Researcher: How does a small protein grip a surface where greasy side chains lie among charges and exposed backbone groups? That is the problem at this site on a response regulator from Stappiaceae.

The target sequence: MQRMNVLIVDDDEDDVFLMCSAIDSRVGNYPFPISRKVAHDGIAGIEIAKSLVGTDAAPDLMLLDLNMPRLDGLGVLSKVRETPELRHLPIVVITTASDPDTHERATALGANAVVTKPRSAAAFDRIIDEVFDTWLV

The starting minibinder, 85 residues: MAKVRPELVKSLPVDPDDTKVEILSVDDNGLVRLRVTTPDEVLTGSINLRYNEKFLKKPNRFLPVFYEVDGESYQPVRVKIEDED

In silico complex, binder last:
Amino acid sequence: MQRMNVLIVDDDEDDVFLMCSAIDSRVGNYPFPISRKVAHDGIAGIEIAKSLVGTDAAPDLMLLDLNMPRLDGLGVLSKVRETPELRHLPIVVITTASDPDTHERATALGANAVVTKPRSAAAFDRIIDEVFDTWLV
Amino acid sequence: MAKVRPELVKSLPVDPDDTKVEILSVDDNGLVRLRVTTPDEVLTGSINLRYNEKFLKKPNRFLPVFYEVDGESYQPVRVKIEDED
Repeated sequence: MQRMNVLIVDDDEDDVFLMCSAIDSRVGNYPFPISRKVAHDGIAGIEIAKSLVGTDAAPDLMLLDLNMPRLDGLGVLSKVRETPELRHLPIVVITTASDPDTHERATALGANAVVTKPRSAAAFDRIIDEVFDTWLV
Repeated sequence: MAKVRPELVKSLPVDPDDTKVEILSVDDNGLVRLRVTTPDEVLTGSINLRYNEKFLKKPNRFLPVFYEVDGESYQPVRVKIEDED
């Protein structure tokens, strides 16, 4: 079975911890190994993704927060979609922003889906299941 | 651009007889706007078909649109994507 690689781009350590915990609790449900990497800002996220293209560690899915310093998540979306070697990378935005206009803007810029960050571990588990079932399986 | 037909998938916790999904618009760039109406809420969502092409070839051919119920419960609605007739 081929390994599947998830790149998390989010500068909030608490949200990264919750997201990683949800992923780690769910990886046993899939017939393939799932690895995860974390970038704590948008520039780092893009550089990690580019550096791994063509390797066994190339990202298969990006989980992206919008609210980050320097290059925010909307900027990451735009840059990835403009970069030929990354243009087709599935990107699911998971963000504290809950307003419809922000969600639609992220979708228009190329997010495969946009999700408001849940407040509970159980809700994170359900979101991770749906995301993995759709964009990793 | 492929036709988009809303379809509520039974995998949701909501009763499909009490839930309506409507396509509000599809633009030239593949942005689909939709509305989900339940007994308790009217919610909007969107999906970008341009970046989901690879996933439309899978057997299920459904893409989730995520929405929030009661401020905390996140429930996906799945939208079926069909090729033009």

Modeller: It has to cover the greasy parts while giving buried polar groups a partner. All structures and outcomes here are computed, so better or worse means a predicted interface, never a measured affinity. Each mutant is a set of replacements in the binder, compared with the running best.

Researcher: Binder Asn52 hydrogen-bonds to target Asn112 and Trp135, while Phe62 and Tyr67 have no steady partner. Should I expect N52Q/F62H/Y67A to leave binding intact, or change it?

Modeller: Change it, for the worse, in the prediction. Gln52 keeps a bond to the Asn112 side chain but loses those to its backbone and to Trp135. The longer amide may fit poorly, though the other replacements could contribute.

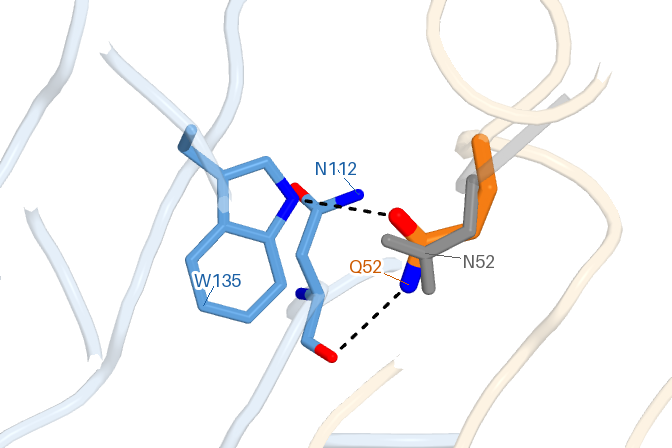
N52Q near target Asn112 and Trp135, with the old side chain gray, the new one orange and target residues blue. The close-ups each come from a single predicted structure, whose polar contacts are dashed; the discussion ignores those that don't recur across predictions.

Researcher: Binder Tyr51 rests against target Arg81 and Gly110, and Thr19 makes no lasting contact. What's the likely effect of T19S/Y51A?

Modeller: Likely a gain in binding, and this becomes the running best. Ala51 gives up Arg81 but keeps Gly110 and a backbone bond to Asn112. Binder Glu68 and Asp70 gain contacts with target Ser98 and Arg119, so shedding the ring may let the binder settle differently.

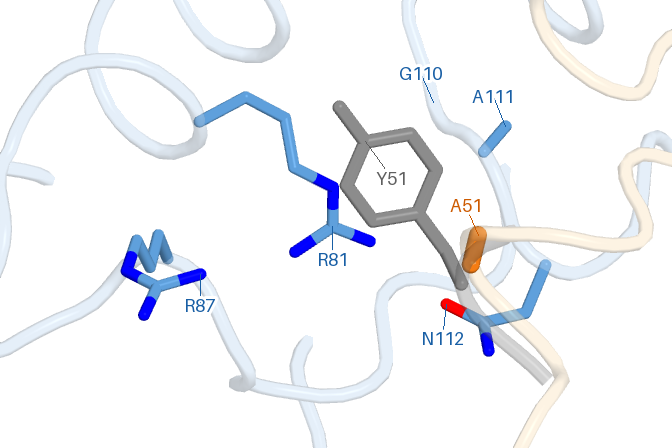
Y51A near target Arg81, Gly110 and Asn112.

Researcher: Binder Asn48 bonds to the target's Thr107 backbone. Pro64 lies against Glu130, Thr134 and Trp135, and Phe66 against Ala113, Val115 and Trp135. Would N48D/P64F/F66W tighten or loosen the grip?

Modeller: Loosen it greatly, by prediction, with no reliable bound arrangement. Larger rings may crowd the patch, and aspartate cannot donate asparagine's hydrogen bond.

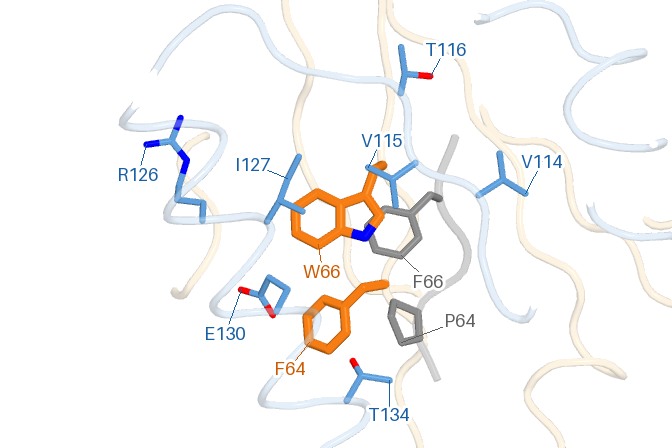
F66W and P64F near target Val115, Ile127, Glu130 and Thr134.

Researcher: Binder Glu72 forms a salt bridge with target Arg119, Phe66 covers the greasy patch, and Lys54 has no regular partner. Does K54I/F66M/E72P bind less well than the running best?

Modeller: Yes, far less well in the model, which finds no convincing placement. Methionine lacks the flat ring, and proline removes a charge and may distort its strand. Either could matter.

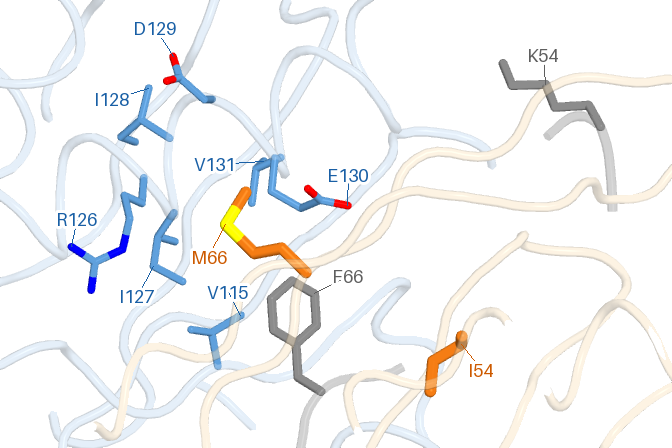
F66M and K54I, overlaid on the earlier pose, with target Val115, Ile127 and Glu130.

Researcher: Binder Leu31 touches target Thr107 and Ala108, and Phe55 touches Pro90 and Trp135. Should I expect L31Y/F55I to change binding?

Modeller: Expect a large change for the worse. Tyr31 trades Ala108 for Glu104, which binder Arg33 stops packing against, and Ile55 trades Pro90 for Thr134. Both shapes may suit these surfaces less well.

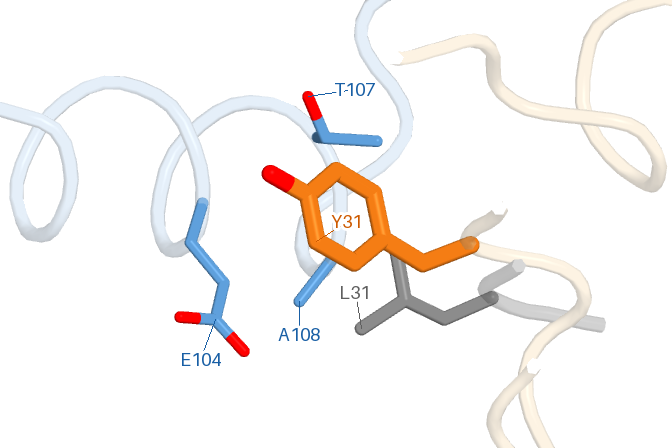
L31Y beside target Glu104, Thr107 and Ala108.

Researcher: Binder Ala51 sits on target Gly110, and Glu68 reaches Ser98 and Thr116. What's the likely effect of A51Y/E68D?

Modeller: Likely a loss. Tyrosine regains Arg81, but the shorter Asp68 holds no steady contact. The result fits the earlier hint that the ring is unhelpful, although lost reach at 68 could also explain it.

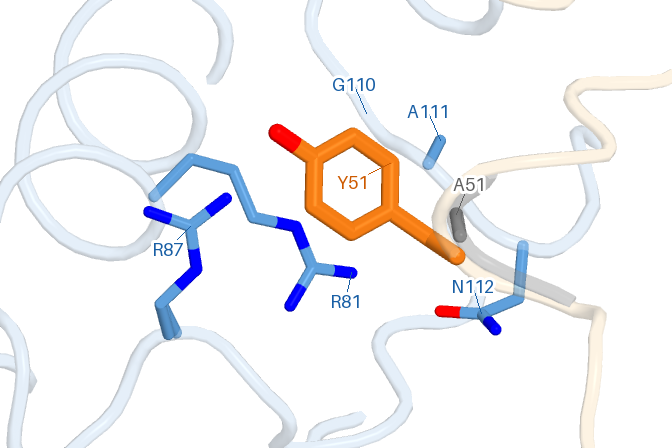
A51Y near target Arg81, Gly110 and Asn112.

Researcher: With binder Ala51 on target Gly110 and Pro64 against Glu130, Thr134 and Trp135, would A51Q/P64Q tighten or loosen the grip?

Modeller: Loosen it a great deal, the model says. The glutamines bond to target Arg81 and Thr134, but proline's packing goes, as do the contacts with Ser98 and Asp70's bond to the target's Arg119. New surface hydrogen bonds, which compete with water, may not repay lost packing.

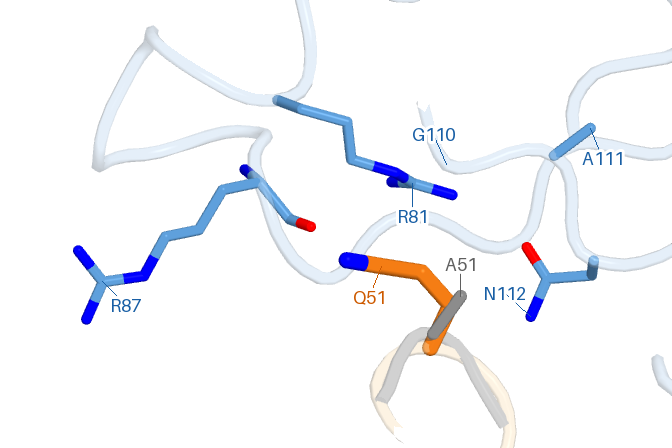
A51Q near target Arg81, Gly110 and Asn112.

Researcher: Binder Leu31 and Ser46 both meet target Thr107, serine through a hydrogen bond, and Glu72 pairs with Arg119. Does L31F/S46D/E72R bind less well?

Modeller: Yes, it is predicted to be far weaker, with no trustworthy pose. Arg72 would face a like charge, while added bulk and an acid could unsettle the fit around Thr107.

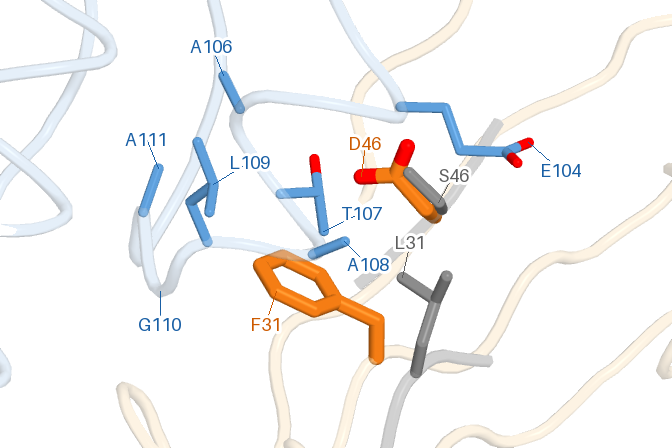
L31F and S46D, overlaid on the earlier pose, near target Glu104, Thr107 and Ala108.

Researcher: Binder Asn52 links target Asn112 and Trp135, and Phe55 leans on Pro90 and Trp135. Should I expect N52H/F55L to leave binding intact?

Modeller: No, expect it to be much worse, and the docking becomes uncertain. Histidine may be unable to reproduce the amide's bonds, though this pair alone cannot separate that from the lost phenyl ring.

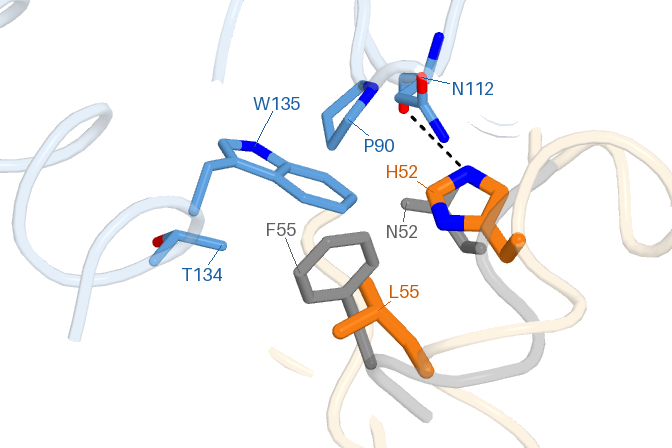
N52H and F55L near target Pro90, Asn112 and Trp135.

Researcher: Binder Asn52, Pro64 and Phe66 all touch target Trp135. What's the likely effect of N52A/P64G/F66A?

Modeller: Likely a large loss, with no dependable complex. Trimming all three removes hydrogen-bonding groups and nonpolar surface together, probably leaving too little to hold this region.

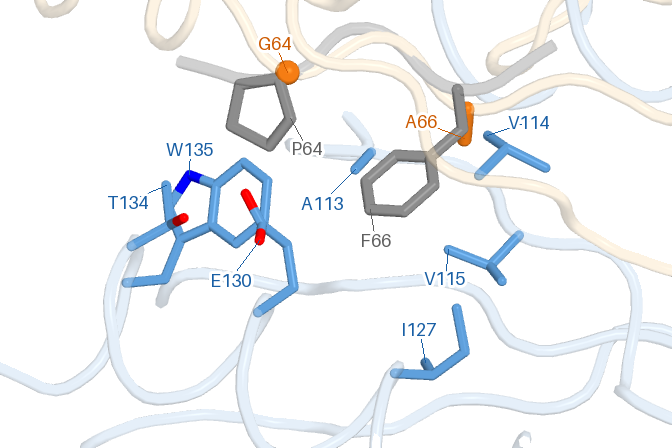
F66A and P64G, overlaid on the earlier pose, near target Ala113, Val115, Glu130 and Trp135.

Researcher: Binder Arg33 makes a salt bridge to target Glu104, and Leu63 grazes Thr134. Would R33Y/L63F tighten or loosen the grip?

Modeller: Loosen it, in the prediction. Tyr33 still touches Glu104 but cannot pair with its charge, and Phe63 finds no steady partner. Other contacts come and go, but the missing salt bridge is a plausible cause.

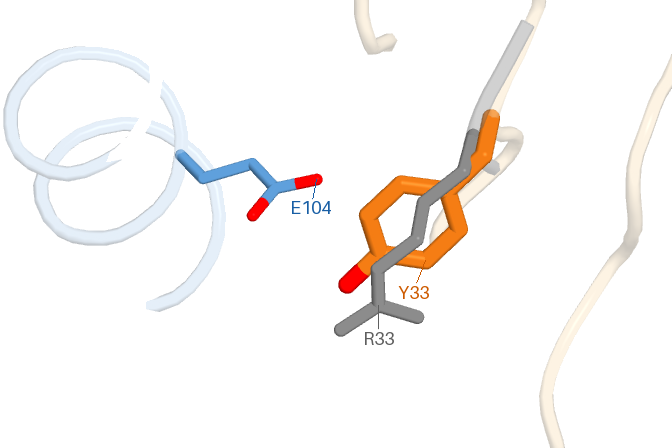
R33Y beside target Glu104.

Researcher: Binder Phe66 covers target Ala113, Val115 and Trp135, Glu68 meets Ser98 and Thr116, and Gly71 skims Thr116, Lys117 and Arg119. Does F66L/E68L/G71A bind less well?

Modeller: Yes, the computed loss is large, and no clear pose emerges. Every mutant so far that replaces Phe66 has fared this way, which suggests the ring matters, but it has never changed alone.

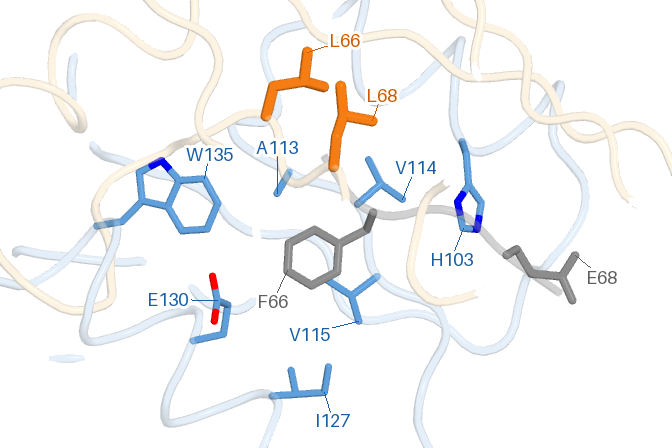
F66L and E68L, overlaid on the earlier pose, near target His103, Ala113, Val115 and Trp135.

Researcher: Binder Asn52 bonds to target Asn112 and Trp135, Glu68 touches Ser98 and Thr116, and Ser73 bonds to the Thr116 backbone. Should I expect N52Q/E68D/S73T to change binding?

Modeller: Expect a change much for the worse, without a credible bound structure. N52Q and E68D each appeared in a weaker mutant before, so small errors in reach may be adding up.

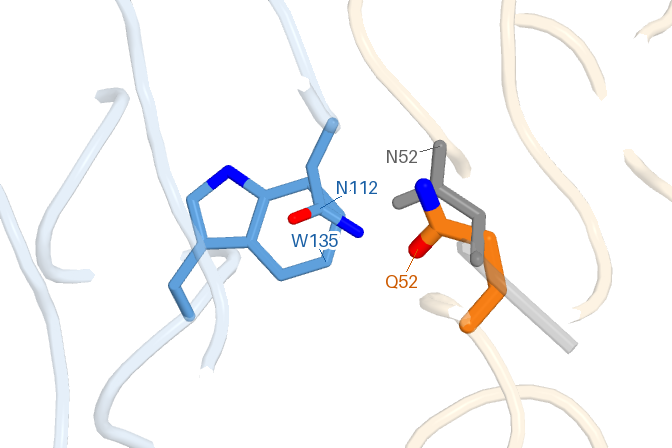
N52Q beside target Asn112 and Trp135.

Researcher: Binder Glu68 lies against target Ser98 and Thr116, Gln75 brushes Glu130, and Met1 has no steady contact. What's the likely effect of M1H/E68T/Q75V?

Modeller: Likely a gain, giving a new running best. Thr68 keeps Thr116, and Val75 now packs against Glu130. Threonine suits a strand, and compact, branched side chains may seat better here, though no single replacement can take the credit.

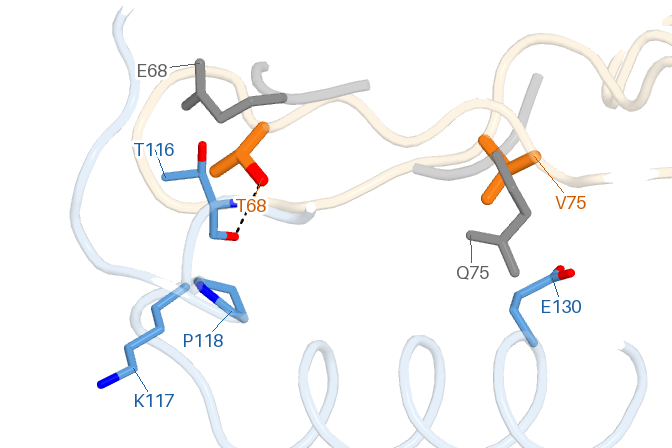
E68T and Q75V near target Thr116 and Glu130, with the old binder overlaid on the new pose.

Researcher: Binder Ser73 now touches target Ile127, while Asn52 and Pro64 still flank Trp135. Would N52Q/P64A/S73P tighten or loosen the grip?

Modeller: Loosen it sharply, the model suggests, leaving the placement in doubt. Alanine offers less packing surface, proline may disrupt the strand at 73, and glutamine may again misplace the amide.

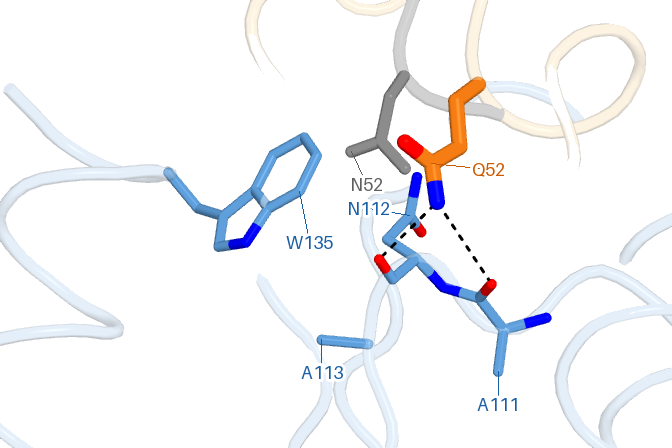
N52Q near target Asn112 and Trp135.

Researcher: Binder Phe55 contacts target Pro90 and Trp135, and Lys58 bonds to the Val137 backbone. Does F55L/K58R bind less well than the running best?

Modeller: No, about as well by prediction, and the running best stays. Leu55 keeps Trp135 without Pro90, and Arg58 only grazes Val137. Leucine seems tolerable, which points toward histidine as the trouble in N52H/F55L, although the backgrounds differ.

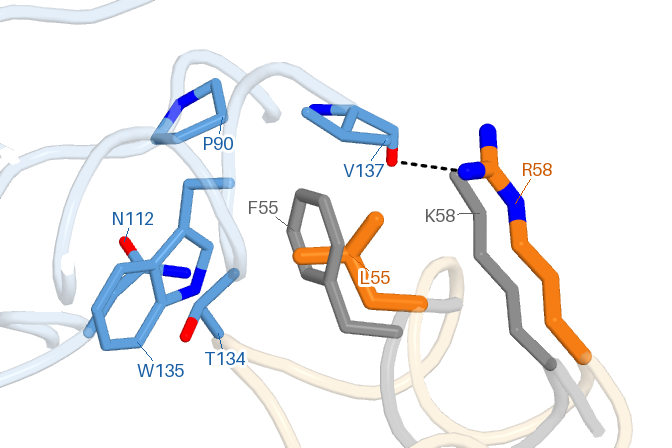
F55L and K58R near target Pro90, Trp135 and Val137.

Researcher: Binder Ile47 lightly touches target Thr107, Leu63 lightly touches Thr134, and Leu12 has no steady partner. Should I expect L12P/I47V/L63I to change binding?

Modeller: Expect a change for the better, and it becomes the running best. Val47 still skims Thr107, and Ile63 brushes Asn112, Thr134 and Trp135. Such faint contacts do not explain the gain, which may come from subtle changes in the fold.

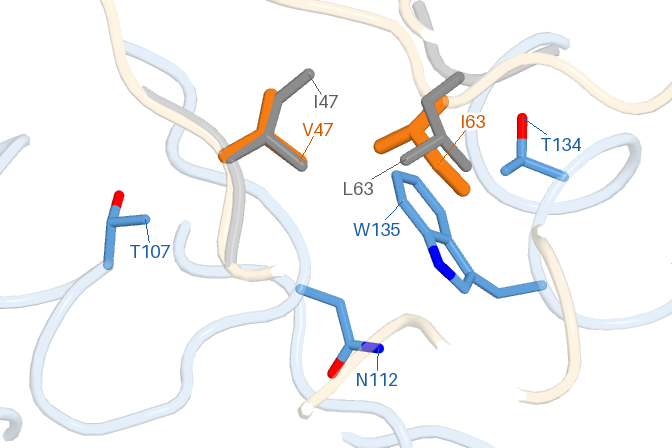
L63I and I47V near target Thr107, Asn112, Thr134 and Trp135.

Researcher: Binder Ser46 bonds to target Thr107, Lys58 to the Val137 backbone, and Arg61 to the backbones of Thr134 and Val137. What's the likely effect of S46P/K58S/R61L?

Modeller: Likely a large loss, with no secure pose. Proline and leucine lack the old hydrogen-bond donors, and serine probably falls short of lysine's reach.

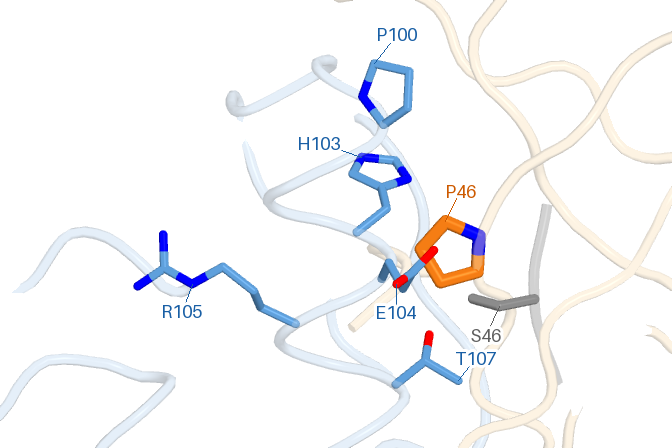
S46P, overlaid on the earlier pose, near target His103, Glu104 and Thr107.

Researcher: Which design is best overall?

Modeller: The one that accumulates T19S/Y51A, M1H/E68T/Q75V and L12P/I47V/L63I. It has a confidently modelled interface and is predicted to be far better than the start.

Its sequence: HAKVRPELVKSPPVDPDDSKVEILSVDDNGLVRLRVTTPDEVLTGSVNLRANEKFLKKPNRFIPVFYTVDGESYVPVRVKIEDED

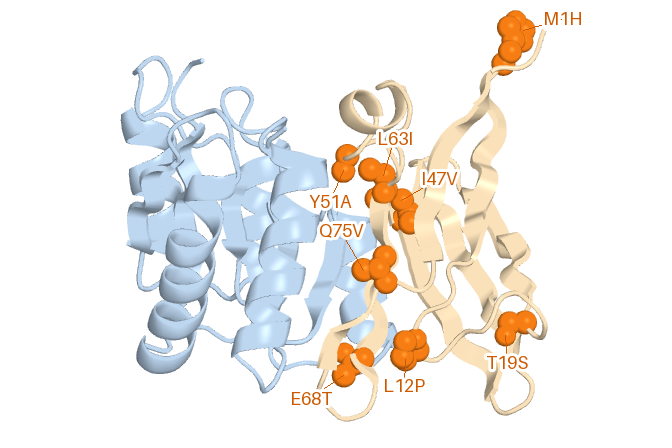
The final complex, with the target pale blue, the binder pale orange and side chains that differ from the start as orange spheres.

Researcher: So what does this target want from a binder?

Modeller: The predictions favor nonpolar packing edged by well-placed polar groups, though replacements came in sets, so each assignment is an inference. Binder Phe66 supplies a ring over target Ala113 and Val115, Pro64 fits compactly against Thr134 and Trp135, and position 55 offers Trp135 phenylalanine or leucine. Asn52 provides a short amide for target Asn112 and Trp135.

Around target Thr107, the predictions favor binder Leu31 and the small donors Ser46 and Asn48, with positive Arg33 facing Glu104. Long basic side chains at binder 58 and 61 reach the backbone at the target's C-terminus. Small residues suit the margins, with binder Ala51 on target Gly110, Thr68 bonding to Thr116, and Val75 against Glu130.

They argue against resizing the binder's side chains at 52, 64 or 66, putting rings at 31, removing the charge at 33, adding acids beside target Thr107, or introducing new prolines into the contacting strands.